# Nanobody mutations at a helical face of an actinomycete cyclase

The surface this nanobody covers on its target, a cyclase from Actinomycetes, consists of two helical stretches and an adjoining loop. It mixes small and aromatic residues with charges of both signs.

Target sequence: MPTLYIEHPVTDFATWKTAFDRFAGARADAGVRRHRVRRPVDDPAYVVVDLDFDDVAGAERFLGFLKSTVWGSPENAPALAGAPRTRILETAEDHQGSEPSTST

Starting nanobody (VHH): QVQLQESGGGLVQPGGSLRLSCAASGSTISSLWAGWYRQAPGKQREPVAISFSNGSTQYAEPVKGRFTISRDNAQNKVYLQMNSLKPEDTAVYYCWLFDLEEVEPSWGQGTQVTVSS

This is the structural model for those sequences.
């Protein structure tokens, strides 16, 4: 299951999170199966987001939407404080504990 | 090629209402995202309302509770009901479609909305 990985600085997290939540319908319609929102422990004005898709093509299309429509619009991205960095990733290993994960 | 034609703009007093309409031709809108943007003089074009193909909607914060986007997939039309209009709503309003599969926007020519006493 490929992941669209996104990171960028924000002006403040609460403003960013409110705007992020408004796109829940877009994410569902685009085929995002789950997401994770994380923050660096040493930088509260920064976000890291994983969006999981069924295939790479879906991730690429949604990235195109973000670039063309969201990140260029202050109303859609009111907290954007720097250029996003992105990658489309495949999962090589996903487990916790002392035993290897059966998922890859 | 998708063609978009807006209508329903005009001059209205503060507190008034308008309904904008956008007729699409050249493609069906049922699988597209559809919405409205606006551009006030000297400002950048900004999103107002978006209707996603799964039935969910998004609104810009200044219009929440006052504006309602809707679509009629059978007639291939998108609407924006604007209530409780304010002078700051004065702008050219653009119909917008987005084809996620092609990652491609389509824009209308715009319709002027002026809110003034």
């Amino acid at each position: 299951m490929p992941t669209l990985y996104i990171e960028h600085p924000v002006t403040d997290f609460a403003t960013w999170k409110t705007a992020f939540d408004r796109f829940a319908g877009a994410r569902a319609d685009a085929g995002v199966r789950r997401h994770r929102v994380r923050r660096p422990v040493d930088d509260p004005a920064y976000v890291v987001v994983d969006l999981d898709f069924d295939d790479v093509a879906g991730a690429e299309r949604f990235l195109g939407f973000l670039k063309s429509t969201v990140w260029g619009s202050p109303e859609n991205a009111p907290a954007l404080a720097g250029a996003p960095r992105t990658r489309i990733l495949e999962t090589a290993e996903d487990h916790q504990g002392s035993e290897p994960s059966t998922s890859t | 090629q998708v063609q978009l034609q807006e209508s329903g703009g005009g001059l209205v007093q503060p507190g008034g209402s308008l309904r904008l309409s956008c007729a699409a031709s050249g493609s069906t809108i049922s699988s597209l995202w559809a919405g409205w943007y606006r551009q006030a003089p000297g400002k950048q074009r900004e999103p107002v309302a978006i209707s996603f193909s799964n039935g969910s909607t998004q609104y810009a914060e200044p219009v929440k509770g006052r504006f309602t986007i809707s679509r009629d997939n059978a007639q291939n039309k998108v609407y924006l009901q604007m209530n409780s209009l304010k002078p700051e709503d004065t702008a050219v309003y653009y119909c917008w479609l987005f084809d996620l599969e092609e990652v491609e926007p389509s824009w209308g020519q715009g319709t002027q909305v002026t809110v003034s006493s």

Every structure and every effect on binding described here is computed, not measured. Numbering runs sequentially along each chain and follows no antibody scheme.

At the start, the binder's CDR2 lies along the target helix that carries Arg22, Gly25, Ala26 and Asp29. CDR3 meets the other helix at Arg61, Gly64 and Phe65. Trp33 of CDR1 bridges the two helices, and the framework approaches the target's loop at Glu75. All mutations are in the binder, and each variant is compared with the template, the best design so far.

## 1. p.Glu101Met

The CDR3 mutation p.Glu101Met is predicted to be neutral. Glu101 only grazes the target's Arg61, whereas the flexible, nonpolar methionine packs against it. Framework Glu46 also comes to rest on the target's Glu75, a residue of like charge. The added packing brings no clear gain, and the starting design remains the template.

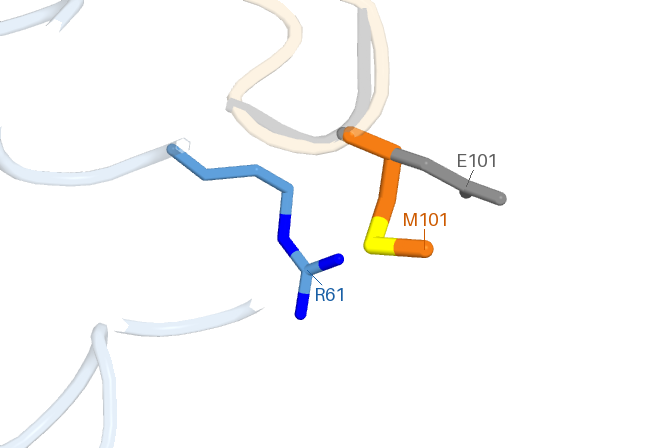
p.Glu101Met beside target Arg61, with the old side chain in gray, the new one in orange and target residues in blue. The close-ups each come from a single predicted structure, whose polar contacts are dashed; only those that persist from model to model count as bonds in the text.

## 2. p.Asn54Tyr and p.Gln58Tyr

Together in CDR2, p.Asn54Tyr and p.Gln58Tyr are expected to hurt binding. In the template, Asn54 rests on the target's Asp29 and Gln58 on its Arg22. The variant has no reliable pose. Two large rings may crowd the helix, but neither can be blamed individually, and both are dropped.

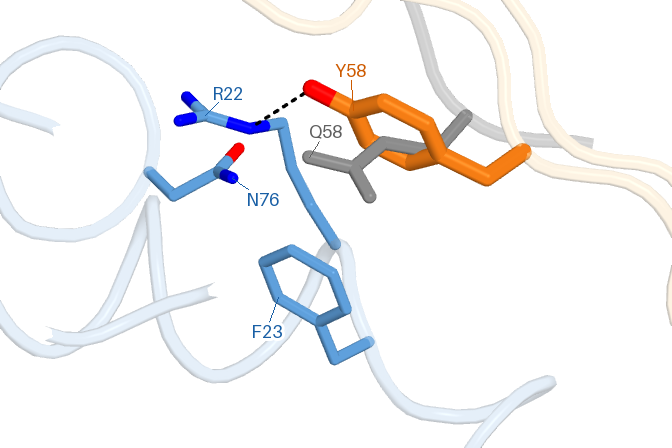
p.Gln58Tyr with target Arg22, Phe23 and Asn76.

## 3. p.Gln58Asn

Shortening the same CDR2 amide by one carbon, p.Gln58Asn is predicted to improve binding. Where glutamine packs on the target's Arg22, asparagine only brushes Arg22 and Phe23. The binder's Phe52, however, gains contact with Phe23, so the benefit may come from how the whole loop settles. This variant becomes the template.

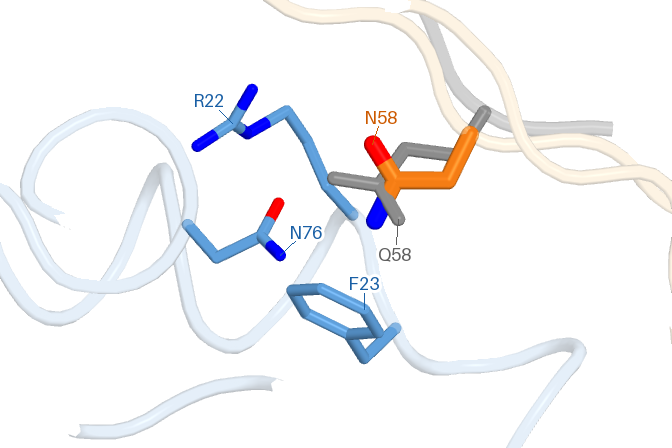
p.Gln58Asn with target Arg22, Phe23 and Asn76.

## 4. p.Leu100Phe

For p.Leu100Phe in CDR3, the prediction is essentially no change in binding. Phenylalanine keeps leucine's packing on the target's Ala30 and Arg61 and extends to Phe62, while the binder's Trp33 picks up Ala30. The site apparently has room for a ring without rewarding it. Leu100 stays.

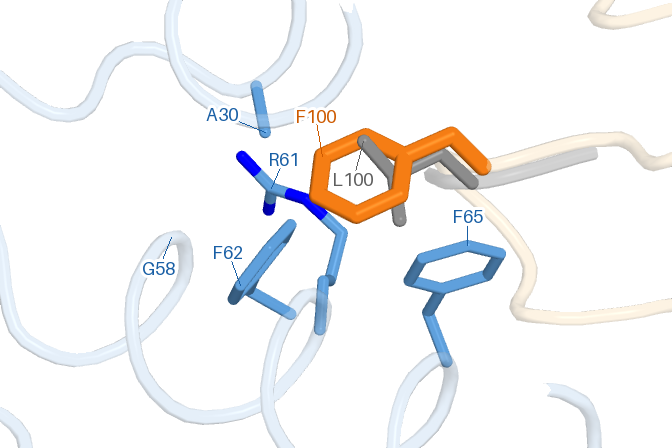
p.Leu100Phe with target Ala30, Gly58, Arg61, Phe62 and Phe65.

## 5. p.Phe52Leu

In CDR2, p.Phe52Leu is predicted to be strongly deleterious. Phe52 covers the target's Phe23, Gly25 and Ala26, and with leucine the complex cannot be placed confidently. Glycine and alanine leave a flat patch on a helix, which a ring probably covers better than a branched chain. The template keeps Phe52.

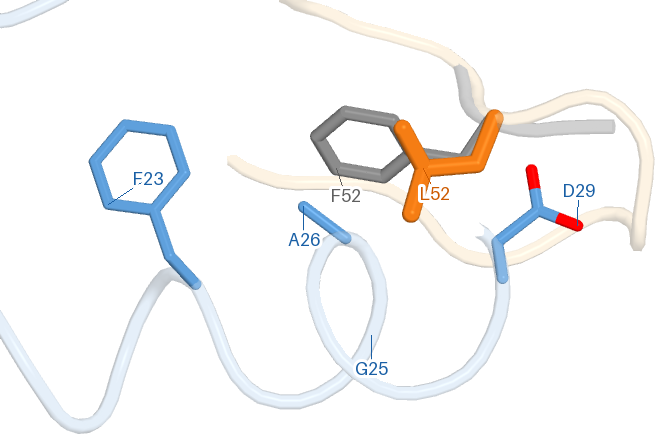
p.Phe52Leu overlaid on the template's pose, with target Phe23, Gly25, Ala26 and Asp29.

## 6. p.Leu100Arg and p.Glu101Asp

The CDR3 pair p.Leu100Arg and p.Glu101Asp is expected to hurt binding badly. Both original residues pack on the target's Arg61, and Leu100 also on Ala30. No dependable pose emerges for the variant. Arginine would bring positive charge to a nonpolar contact next to Arg61, though the shorter acid could also contribute. Neither is kept.

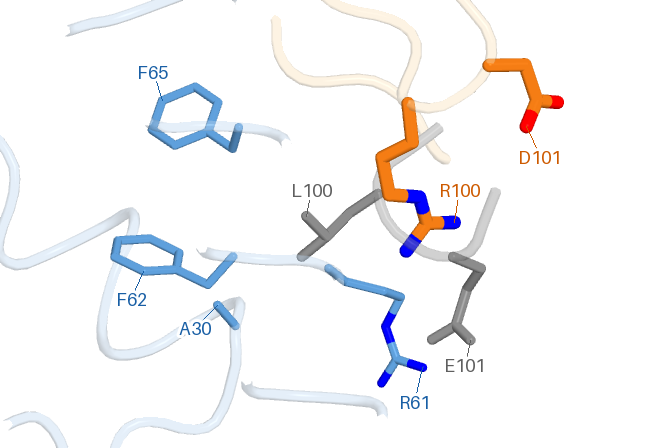
p.Leu100Arg and p.Glu101Asp with target Ala30, Arg61, Phe62 and Phe65.

## 7. p.Asn58Thr and p.Phe98Tyr

Combining p.Asn58Thr in CDR2 with p.Phe98Tyr in CDR3 is predicted to be neutral. Thr58 replaces a glancing contact with a hydrogen bond to the backbone of the target's Arg22. Tyr98 stays on the target's Phe65 and bonds to Ser68. Meanwhile, binder residues Phe52, Ala60 and Val103 lose their packing on Phe23, Glu75 and Arg61, respectively. Gains and losses may cancel, and the template stands.

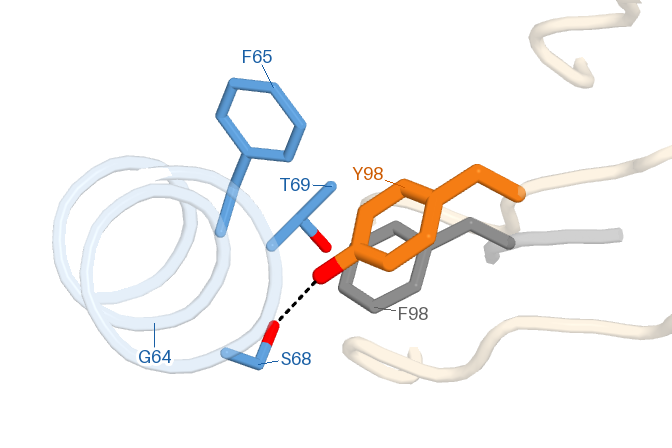
p.Phe98Tyr with target Gly64, Phe65, Ser68 and Thr69.

## 8. p.Phe52Met and p.Tyr59Phe

With p.Phe52Met and p.Tyr59Phe in CDR2, binding is predicted to be severely impaired. The variant's position on the target is uncertain. Tyr59 only skims the target's Arg22, so losing the Phe52 ring from Phe23, Gly25 and Ala26 seems the likelier cause, although the pair does not isolate it. Both are discarded.

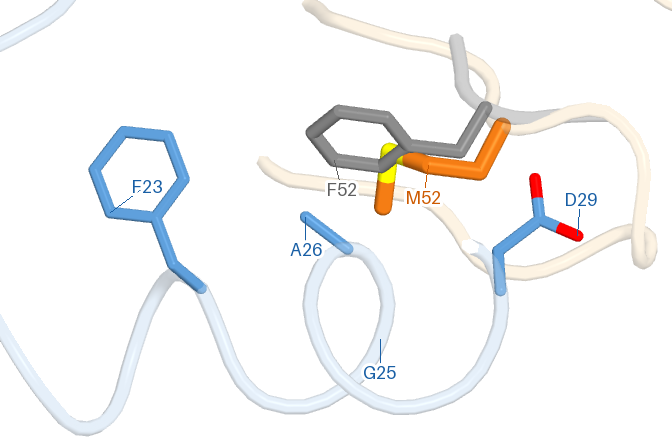
p.Phe52Met with target Phe23, Gly25, Ala26 and Asp29.

## 9. p.Ile50Arg and p.Ser53Asn

Introducing p.Ile50Arg and p.Ser53Asn into CDR2 is expected to hurt considerably. Ile50 has no consistent target contact, while Ser53 hydrogen-bonds to the target's Asp29 through both backbone and side chain. The variant yields no trustworthy pose. Disturbed bonding to Asp29 or a charge near the target's aromatic residues could be responsible. The template is unchanged.

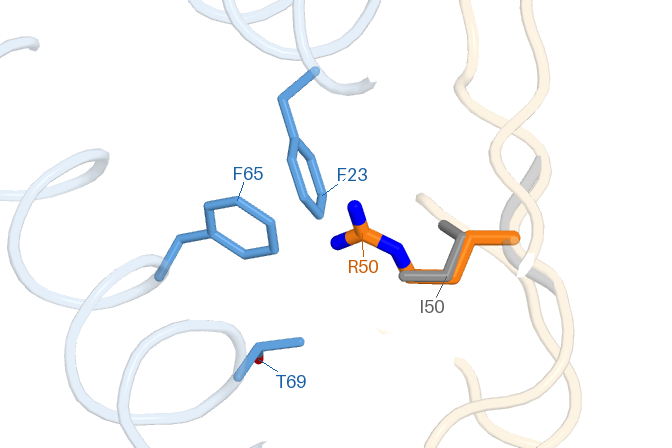
p.Ile50Arg overlaid on the template's pose, with target Phe23, Phe65 and Thr69.

## 10. p.Leu100Ile

The isomer swap p.Leu100Ile in CDR3 is predicted to impair binding sharply. Leucine's packing on the target's Ala30 and Arg61 gives way to an unresolved pose. Isoleucine branches at the beta carbon, next to the backbone, whereas leucine and the tolerated phenylalanine branch farther out. Shape therefore seems to matter here as well as hydrophobicity, and Leu100 is retained.

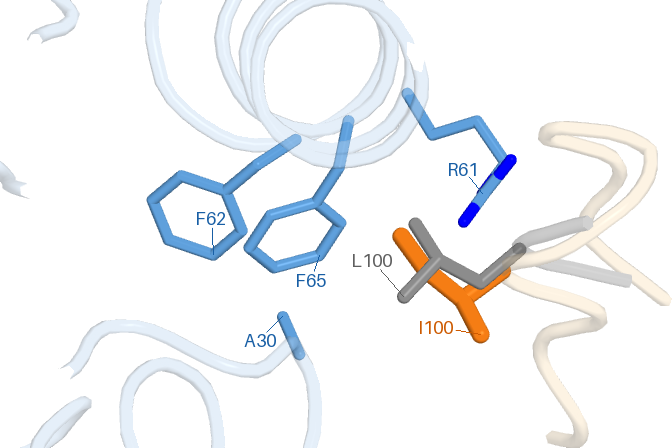
p.Leu100Ile with target Ala30, Arg61, Phe62 and Phe65.

## 11. p.Asn58Met

Little change in binding is expected from p.Asn58Met in CDR2. Methionine packs on the target's Arg22, which asparagine only brushes, and the binder's Glu46 meets Glu75. In exchange, the binder's Phe52 leaves Phe23 and its Ala60 leaves Glu75. Since this longer residue is tolerated, shortness alone is unlikely to explain asparagine's advantage over glutamine. Asn58 stays.

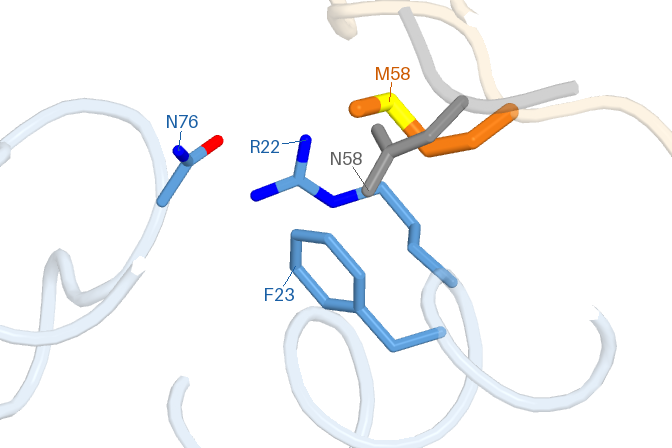
p.Asn58Met with target Arg22, Phe23 and Asn76.

## 12. p.Phe52Lys

The CDR2 mutation p.Phe52Lys is predicted to be neutral. The binder, however, adopts a different pose. In place of phenylalanine's contacts with the target's Phe23, Gly25 and Ala26, lysine hydrogen-bonds to the backbone of Trp71 and packs on Gly72. This says little about whether lysine suits the original patch, and the template keeps Phe52.

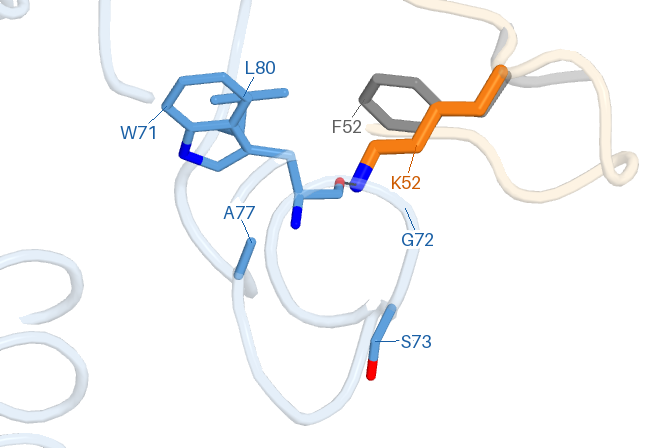
p.Phe52Lys with the template overlaid on the variant's pose, showing target Trp71, Gly72, Ser73, Ala77 and Leu80.

## 13. p.Glu101Gln

Turning a CDR3 acid into its amide, p.Glu101Gln is expected to help. In this template Glu101 already packs on the target's Arg61, and glutamine does the same, so the contacts do not explain the gain. Methionine also removed the charge, with no predicted benefit on the starting design, which hints that a neutral yet polar group suits this spot. Gln101 enters the template.

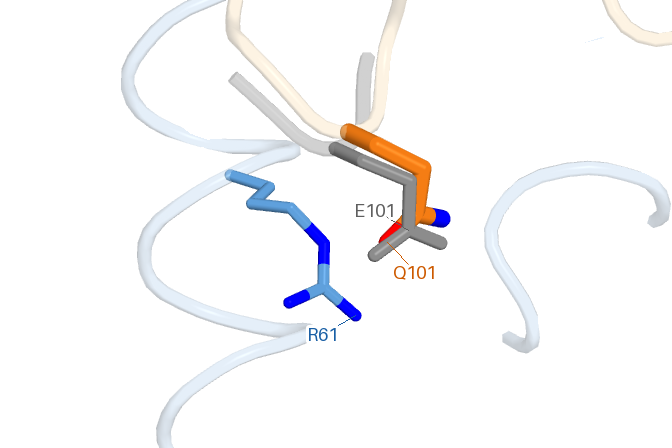
p.Glu101Gln with target Arg61.

## 14. p.Phe52Asp and p.Ser53Gln

The adjacent CDR2 mutations p.Phe52Asp and p.Ser53Gln are predicted to be highly deleterious. No convincing pose remains. The pair replaces the ring on the target's Phe23, Gly25 and Ala26 with an acid and removes the serine hydroxyl bonded to Asp29. Repulsion from Asp29 is plausible, but the two effects cannot be separated. Neither mutation is carried forward.

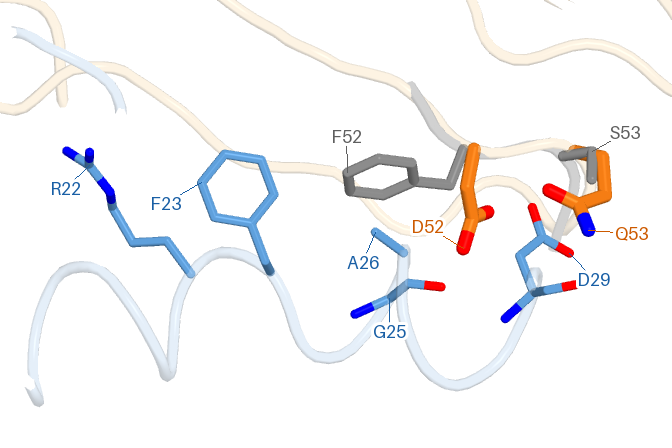
p.Phe52Asp and p.Ser53Gln overlaid on the template's pose, with target Arg22, Phe23, Gly25, Ala26 and Asp29.

## 15. p.Gln101Gly

A large loss of binding is predicted for p.Gln101Gly in CDR3. Glycine has no side chain to lay against the target's Arg61, and the pose becomes uncertain. It may also make the loop too flexible to hold neighbouring Leu100 in place. Gln101 remains.

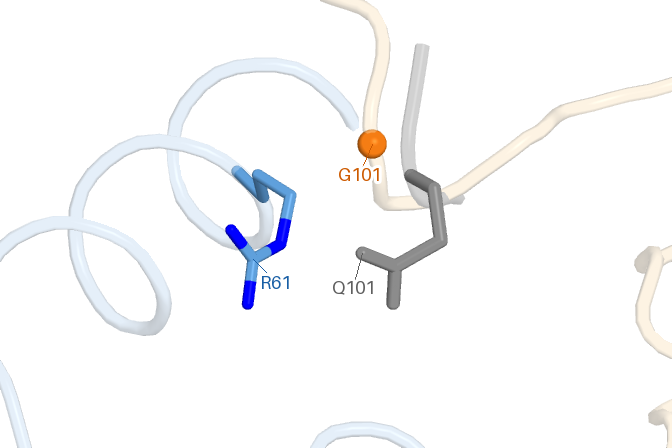
p.Gln101Gly with target Arg61.

## 16. p.Ser53Lys

On its own, p.Ser53Lys in CDR2 is expected to hurt binding greatly. Serine's hydrogen bonds to the target's Asp29 give way to a complex with no reliable pose. Lysine is opposite in charge to Asp29, but that apparently does not make up for the lost hydroxyl in this background. The template keeps Ser53.

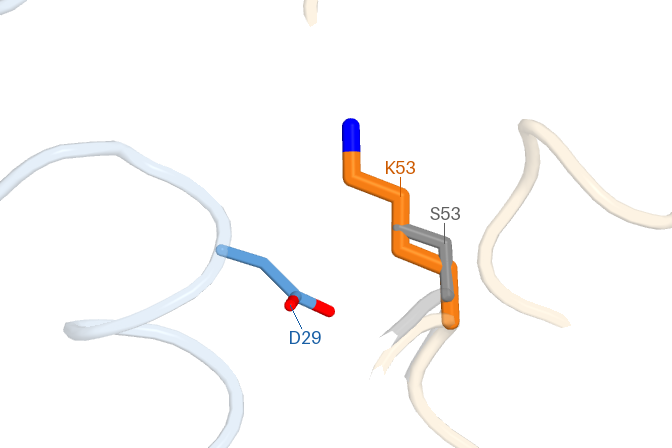
p.Ser53Lys with target Asp29.

## 17. p.Ser53Lys and p.Glu104Thr

Pairing p.Ser53Lys in CDR2 with p.Glu104Thr in CDR3 is predicted to be beneficial. Lys53 preserves the backbone hydrogen bond to the target's Asp29 and packs against it in place of serine's side-chain bond. Neither Glu104 nor Thr104 touches the target steadily.

Only p.Glu104Thr separates this variant from the previous one, so it makes the difference when Lys53 is present. The contacts do not show how, though altered charge or CDR3 conformation is possible. Thr104 is untested alone, and both mutations join the template.

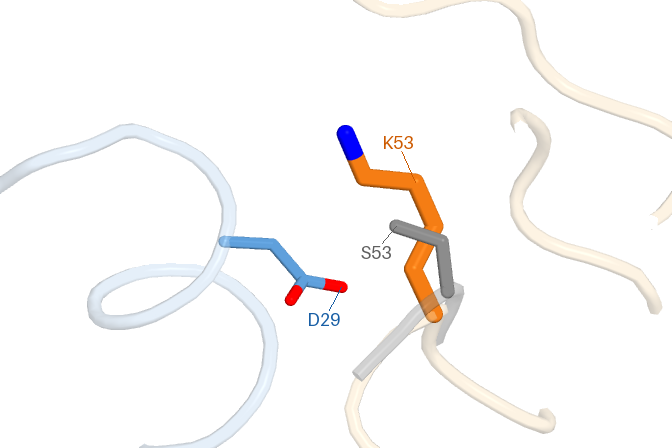
p.Ser53Lys with target Asp29.

## 18. p.Ile50Tyr

At the base of CDR2, p.Ile50Tyr is predicted to improve binding. Isoleucine hardly reaches the target's Phe23. Tyrosine packs on both Phe23 and Asn76 and hydrogen-bonds to Asn76. A ring tipped with a hydroxyl seems well matched to a site where an aromatic helix residue meets a polar loop. Tyr50 is carried forward.

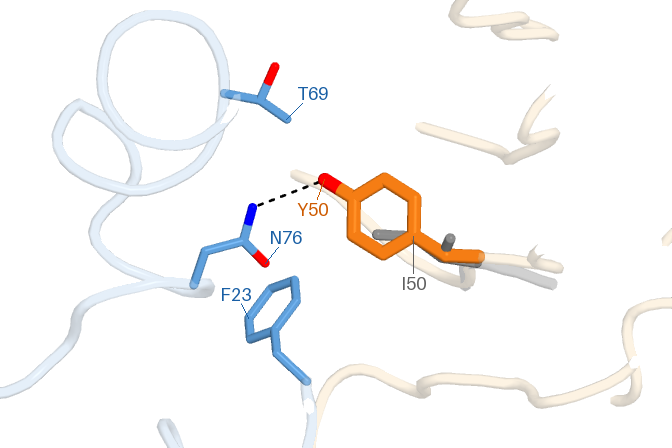
p.Ile50Tyr with target Phe23, Thr69 and Asn76.

## 19. p.Tyr50His

At the same position, p.Tyr50His is expected to hurt. Histidine packs on the target's Arg22 and Phe23 but loses Asn76, probably because it is too short. The binder's Trp96 gains contact with Phe65, yet its Asn58 and Tyr59 lose hydrogen bonds to Arg22, and Ala60 comes off Glu75. The template retains Tyr50.

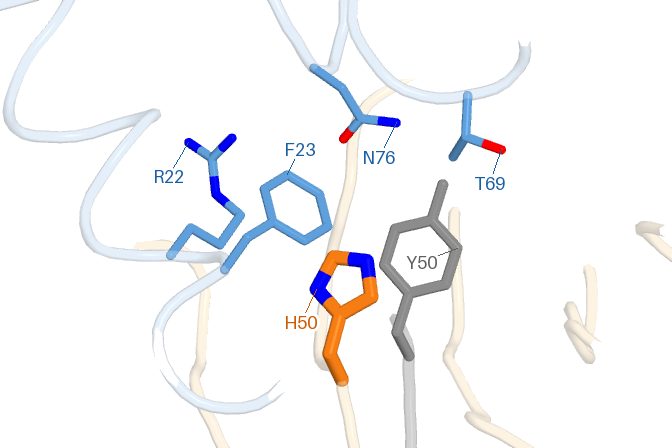
p.Tyr50His with target Arg22, Phe23, Thr69 and Asn76.

## The best design and what the target wants

The best design is variant 18, which carries p.Ile50Tyr, p.Ser53Lys, p.Gln58Asn, p.Glu101Gln and p.Glu104Thr. Its modelled interface is confident, and it is predicted to bind far better than the starting nanobody.

Final sequence: QVQLQESGGGLVQPGGSLRLSCAASGSTISSLWAGWYRQAPGKQREPVAYSFKNGSTNYAEPVKGRFTISRDNAQNKVYLQMNSLKPEDTAVYYCWLFDLQEVTPSWGQGTQVTVSS

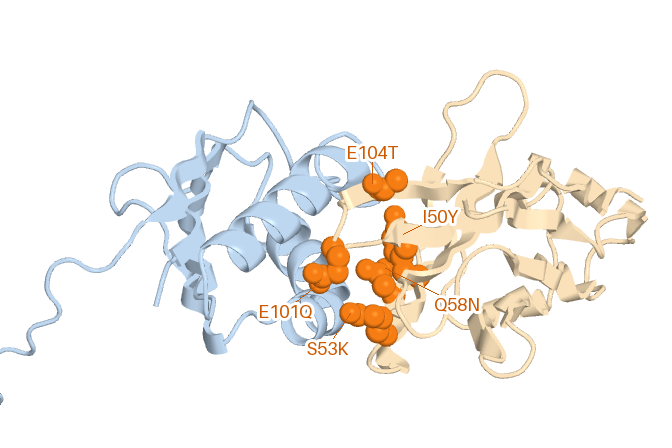
The final complex, with the target in pale blue, the binder in pale orange and side chains that differ from the start as orange spheres.

The predictions favor aromatic side chains at the centre of the interface. The binder's Phe52 covers the target's Gly25 and Ala26, while Tyr50 links Phe23 to Asn76. Phe98 and Trp33 both rest on the target's Phe65. Trp33 also bonds to Asp29, though it is never varied.

Along the first helix, the favored arrangement relies on hydrogen bonds. The backbones of binder residues 53 and 59 bond to the target's Asp29 and Arg22, respectively. Asn54 bonds to the backbone of Gly25, and Asn58 to Arg22. Position 53 takes serine, or lysine when Thr104 accompanies it.

Against the target's Arg61, the predictions favor leucine or phenylalanine at binder position 100 and glutamine at 101, with Val103 packing alongside. They argue against isoleucine at 100, glycine at 101, histidine at 50, and Lys53 while Glu104 remains. They also discourage giving up the ring at 52, since every replacement tried comes with either an uncertain pose or a different one.